# A nanobody against a Corynebacterium carrier domain

The starting design was a 120-residue nanobody set against a helical face of a carrier domain-containing protein from Corynebacterium. The target sequence may represent just one domain of that protein. Nothing here was measured: every structure and every effect on binding is a prediction.

Target sequence: MELSQRLNLGDLGKLVDAPSTDTSTESEGTDAFSRLAALIERITGEKDGVHRESRLSDVDVSSLDRVELAIRIEDEFGARVTEQIYDEYDTVGQLAEYLEEHQ

Starting nanobody: EVQLVESGGGLVQAGGSLRLSCAASGFTPSTYVRTWYRQAPGKEREWVAAITSGGILWYADSVKGRFTISRDNSKNTVYLQMNSLKPEDTAVYYCNVKELYRHYGGENYWGQGTQVTVSS

Residues are numbered sequentially along each chain, without an antibody numbering scheme.

The nanobody lay along the target helix running from Ser63 to Asp75. Its framework residues Tyr37 and Trp47 covered the target's Leu64, while its Val33 and Thr52 met Val67 and Ile71. CDR2 reached across to the target's Arg80 loop and the helix beyond, where the binder's Lys64 paired with Glu83. CDR3 engaged the target's Glu68, Ile71, Arg72 and Arg42.

Each mutant was made from the incumbent, the best design up to that point, and compared with it.

## CDR3 and CDR1 along the main helix

When L100H was introduced, the predicted complex was far weaker. Leu100 in CDR3 had rested against the target's Glu68, Ile71 and Arg72, and with histidine there the binder could no longer be placed reliably. Leucine suits a surface made of an isoleucine and the carbon stems of charged side chains, and a flat, polar ring was probably a poor substitute. The starting design remained the incumbent.

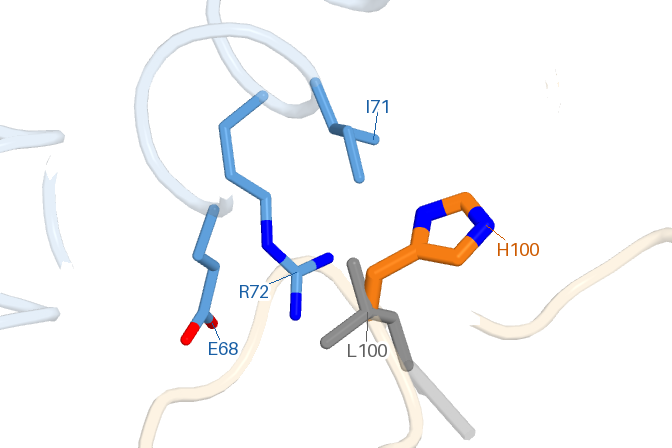
L100H laid onto the earlier design's pose near the target's Glu68, Ile71 and Arg72, with the old side chain in gray, the new one in orange and target residues in blue. Only one of the repeated predictions is pictured each time, with dashes for its possible hydrogen bonds; only those that persist from model to model count as bonds in the text.

Relative to the incumbent, Y104G made the modelled interaction neither stronger nor weaker. Tyr104 in CDR3 had leaned on the target's Arg42, whereas glycine only grazed Arg42 and Arg72, and the binder settled a little differently. Losing an entire ring at no clear cost suggested that this contact contributed little. The replacement was not kept.

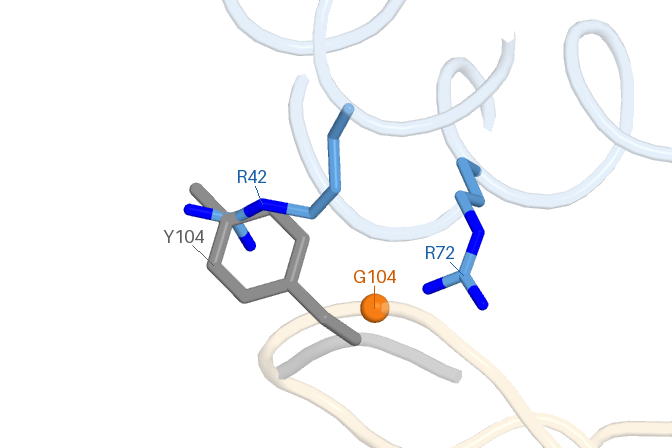
Y104G near the target's Arg42 and Arg72, with the old binder laid onto the new pose.

Next came V33I, which helped predicted binding. Valine at this CDR1 position had touched only the target's Val67, while isoleucine kept that contact and also reached Glu68 and Ile71. Isoleucine retains valine's branching and adds one carbon, which apparently let it fill more of the space against the helix. This mutant became the incumbent.

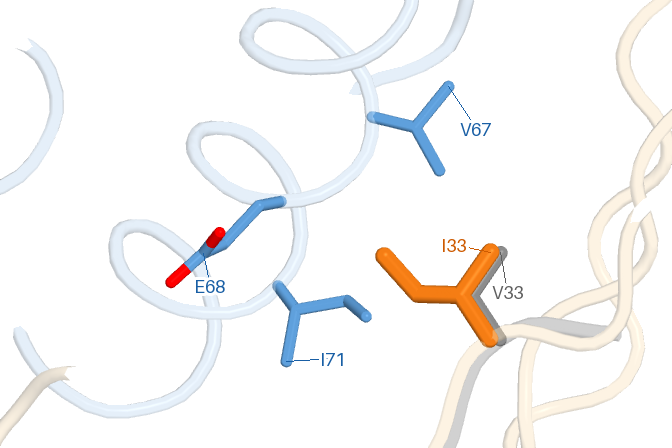
V33I with the target's Val67, Glu68 and Ile71.

With G105L, affinity was expected to decrease. The backbone of Gly105 in CDR3 had hydrogen-bonded to the target's Arg72; leucine lost that bond and merely brushed Glu68. The binder's Tyr104 also left Arg42, which instead bonded to the backbone of the binder's Arg102. A bulky nonpolar side chain may have disturbed the loop while offering little to these charged surroundings. Glycine stayed.

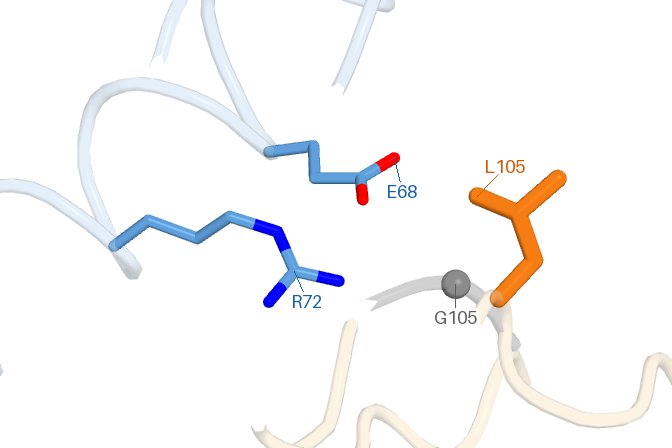
G105L with the target's Glu68 and Arg72.

Carrying K98N, the binder gripped the target less well in the model. Lys98 in CDR3 had formed a salt bridge with the target's Glu68, and asparagine made no lasting contact at all. Being shorter and neutral, it presumably lacked both the reach and the charge that the glutamate called for. Lysine was retained.

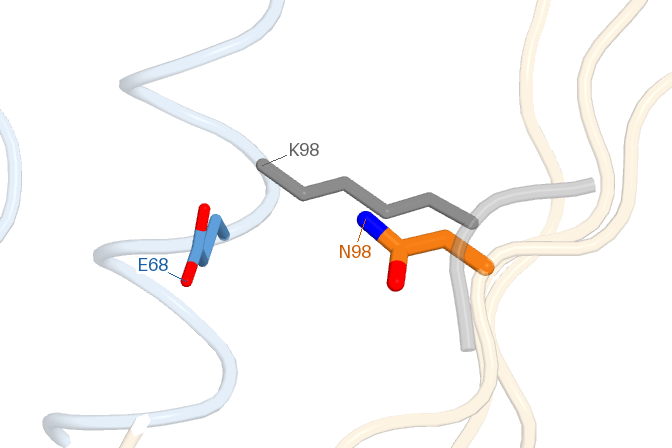
K98N with the target's Glu68.

## The later part of CDR3

As a result of E107I, computed affinity held about level. Neither the binder's original glutamate nor the isoleucine stayed in contact with the target. Even an exchange of charge for hydrophobic bulk seemed to matter little at a position outside the interface, and the incumbent stood.

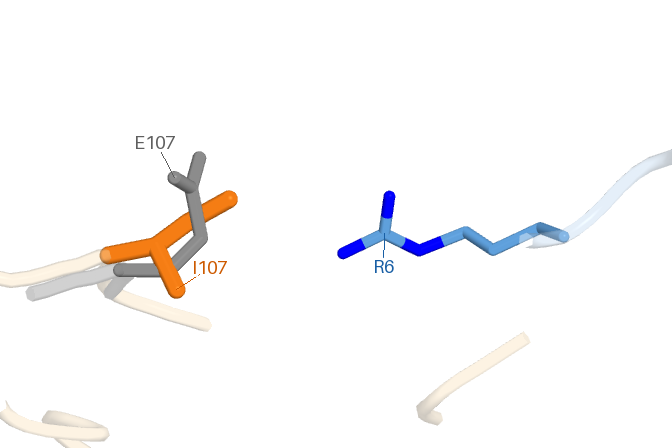
E107I and the target's Arg6, with the old binder laid onto the new pose.

When G105S was introduced, the predicted complex was essentially no tighter or looser. The backbone bond from position 105 to the target's Arg72 gave way to a hydrogen bond with Glu68, and the binder moved. Its Leu100 came off Arg72 and its Tyr104 off Arg42, while its Thr31 found the target's Leu15 and its Tyr101 found Val16 and Ala18.

Both serine and leucine had therefore given up glycine's bond to Arg72, so that loss alone could not account for leucine's poorer showing. The small polar residue may have allowed compensating contacts that the larger one did not. Serine was not carried forward.

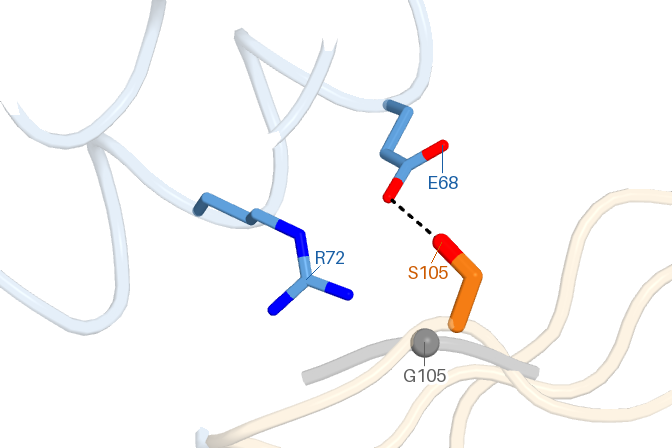
G105S near the target's Glu68 and Arg72, with the old binder laid onto the new pose.

Compared with the incumbent, Y104E left the modelled interaction about as strong as before. In place of tyrosine's contact with the target's Arg42, the glutamate lay against Ala18 and bonded to Arg72 through its backbone. It formed no salt bridge with either arginine. In the altered pose, the binder's Thr31 touched the target's Leu15 and hydrogen-bonded to the backbone of Lys14, and its Tyr101 met Ala18, but its Leu100 lost Arg72.

With tyrosine, glycine and glutamate all faring alike, position 104 appeared to ask for no particular chemistry. Tyrosine stayed.

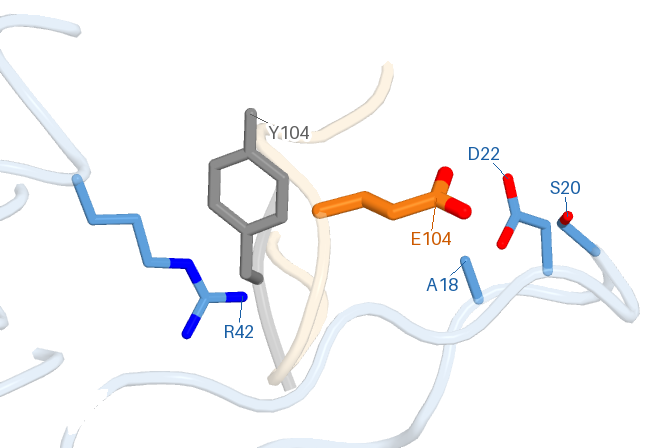
Y104E near the target's Ala18, Ser20, Asp22 and Arg42, with the old binder laid onto the new pose.

## The Val67 patch and the CDR3 rim

Then there was W58N, which hurt predicted binding. Trp58 in CDR2 had spread across the target's Val67, Ala70, Thr82, Glu83 and Tyr86, spanning neighboring helices. Asparagine made only glancing contact with Ser63 and Val67. The binder also shifted, separating its Ile33 from Val67 and breaking the salt bridge from its Lys64 to Glu83. A small amide probably could not cover this broad, largely nonpolar patch or hold the nearby contacts in place. The incumbent was unchanged.

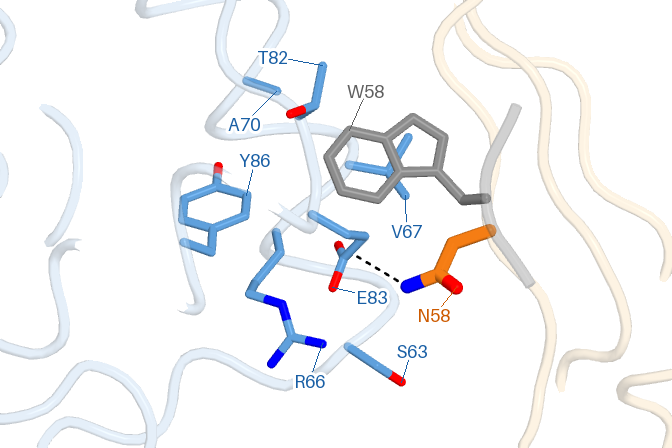
W58N with the target's Ser63, Arg66, Val67, Ala70, Thr82, Glu83 and Tyr86.

In the case of I33T, affinity was expected to fall sharply. The binder's Ile33 had been seated on the target's Val67, Glu68 and Ile71, and the threonine mutant gave no dependable binding arrangement. Threonine is close in size and shape to the valine that had been tolerated here, which points to its hydroxyl as the likely problem. A polar group is costly to bury against nonpolar side chains. Ile33 stayed.

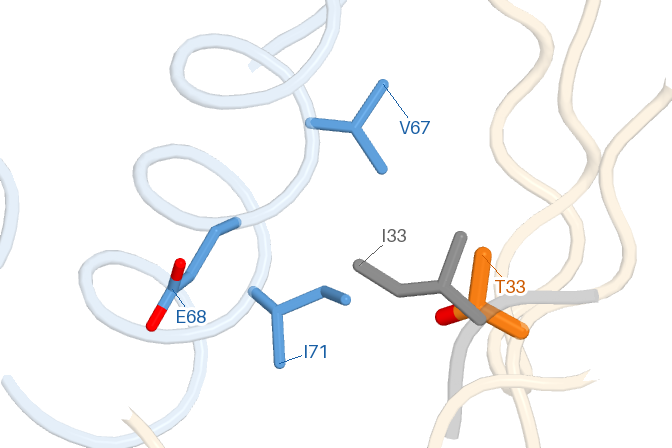
I33T with the target's Val67, Glu68 and Ile71.

With Y101F, the modelled grip on the target was about the same. This CDR3 residue hydrogen-bonded to the target's Arg72 through its backbone, and phenylalanine did so just as tyrosine had. The side-chain hydroxyl thus seemed dispensable, but removing it brought no advantage, and the replacement was set aside.

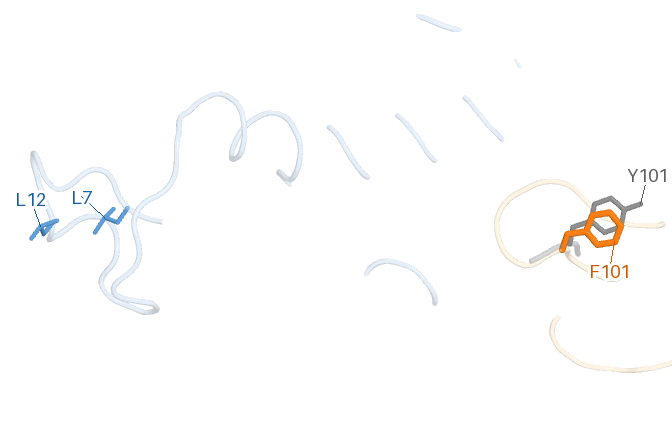
Y101F with the target's Leu7 and Leu12.

Following W58F, computed affinity increased. The binder's phenylalanine still covered the target's Val67, Ala70, Glu83 and Tyr86, giving up only Thr82. Meanwhile the binder's Ala50 gained contact with Val67, and its Ile56 with Val81. Taken with the asparagine result, this suggested that the patch favored an aromatic ring, and that a more compact one let the rest of CDR2 sit closer. This mutant became the incumbent, carrying V33I+W58F.

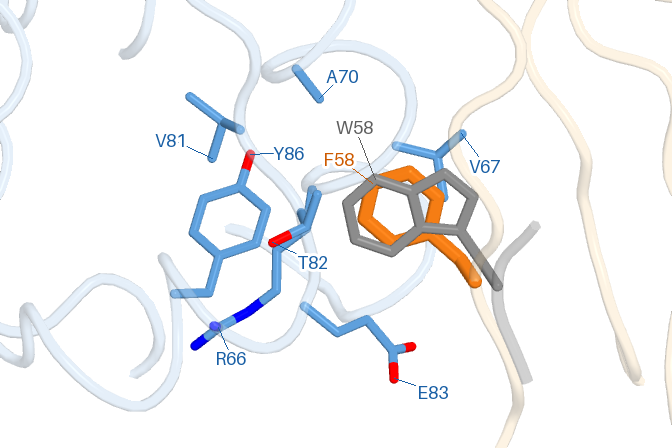
W58F with the target's Arg66, Val67, Ala70, Val81, Thr82, Glu83 and Tyr86.

Introducing H103Y made no real difference to the predicted complex. His103 in CDR3 had only skimmed the target's Arg72, and tyrosine skimmed both Arg72 and Arg42. Aromatic rings can stack against arginine, but neither was closely engaged here, so histidine remained.

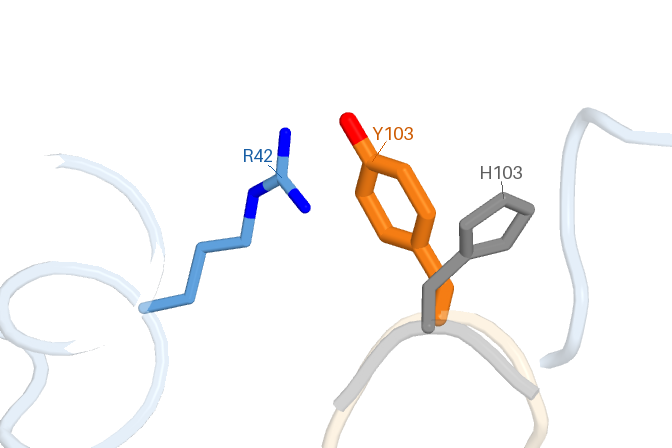
H103Y and the target's Arg42, with the old binder laid onto the new pose.

## Around Ile71

Relative to the incumbent, T31I made the modelled interaction stronger. Thr31 in CDR1 was by now touching the target's Ile71, and isoleucine kept that contact while extending to Asp75. A larger, nonpolar side chain plausibly made a better cover for Ile71. The gain came even though the binder's Leu100 lost contact with Ile71 and its Ile56 with Val81. The new incumbent carried T31I+V33I+W58F.

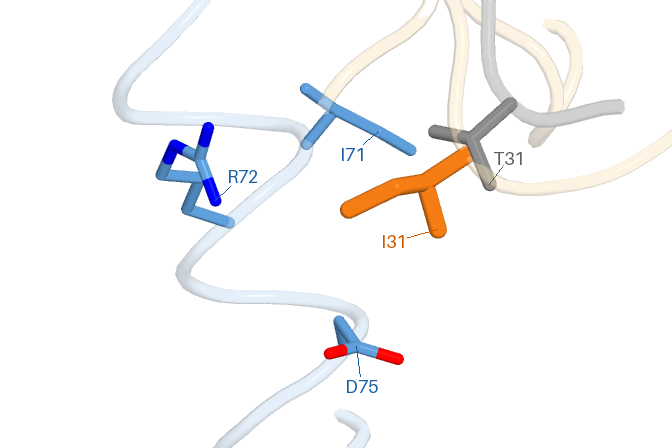
T31I with the target's Ile71, Arg72 and Asp75.

Turning to T52V, this replacement hurt predicted binding badly. Valine at this CDR2 position touched the target's Ile71 just as threonine had. The binder's Leu100 even regained Ile71, and its His103 added a backbone hydrogen bond to Arg72. These contacts do not explain the result. The threonine hydroxyl may have helped hold CDR2 in shape, though that is conjecture. Thr52 was kept.

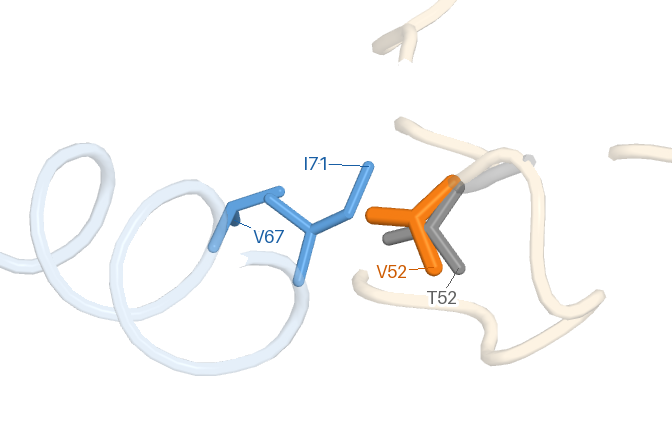
T52V near the target's Val67 and Ile71, with the old binder laid onto the new pose.

With G54Y, affinity was expected to stay put. Tyrosine preserved the backbone hydrogen bond that Gly54 in CDR2 had made to the target's Arg80. It also lay against Ile71, Glu74 and Asp75 and hydrogen-bonded to Asp75, while the binder repositioned and its Leu100 returned to Ile71. Why the added contacts brought no gain was unclear, although loops often pay a conformational price for giving up glycine. The incumbent stood.

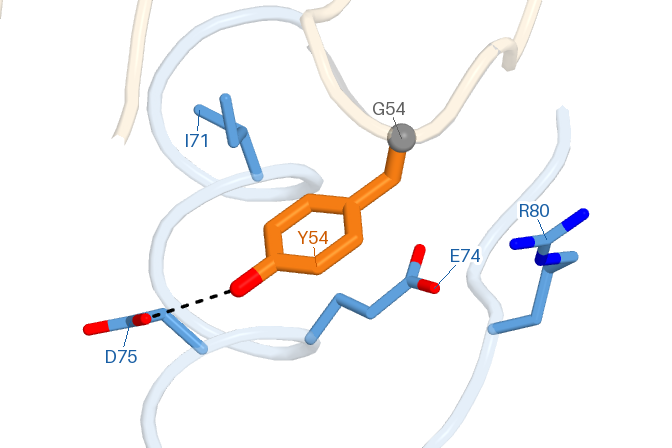
G54Y near the target's Ile71, Glu74, Asp75 and Arg80, with the old binder laid onto the new pose.

## What the target asks of a binder

The best design overall was T31I+V33I+W58F. It was predicted to bind far better than the starting nanobody, and its interface was modelled with confidence.

Final nanobody: EVQLVESGGGLVQAGGSLRLSCAASGFTPSIYIRTWYRQAPGKEREWVAAITSGGILFYADSVKGRFTISRDNSKNTVYLQMNSLKPEDTAVYYCNVKELYRHYGGENYWGQGTQVTVSS

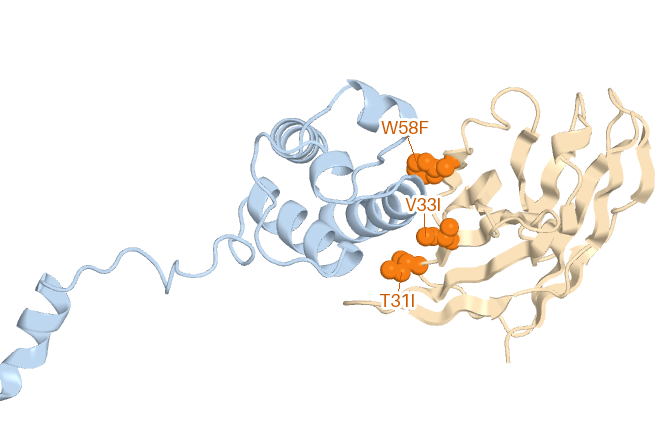
The whole final complex, with the target in pale blue, the binder in pale orange and the side chains that differ from the start as orange spheres.

The predictions favored a close nonpolar fit over the target's Val67, Ala70 and Ile71. On the binder, that meant isoleucine at 31 and 33 and a compact aromatic ring at 58, reaching across to the target's Tyr86. Leucine at 100 covered the stems of the target's Glu68 and Arg72. The binder's Tyr37 and Trp47 continued this surface over Leu64, although neither was varied.

Around that core, the predictions favored a long, positive side chain at binder position 98 for the target's Glu68. The final model also kept the salt bridge from the binder's Lys64 to Glu83, with backbone hydrogen bonds from its Gly54 to Arg80, Tyr59 to Glu83, and Tyr101 and Gly105 to Arg72. Binder positions 54, 101, 103, 104 and 107 accepted the replacements tried without a predicted gain.

The changes to avoid, on these predictions, were polar replacements at binder positions 33, 58 and 100, a short neutral residue at 98, and nonpolar bulk at 105, where glycine or serine sufficed. Added hydrophobicity had to be judged site by site: both Thr31 and Thr52 of the binder touched the target's Ile71, yet the models favored isoleucine at 31 and strongly preferred threonine to valine at 52.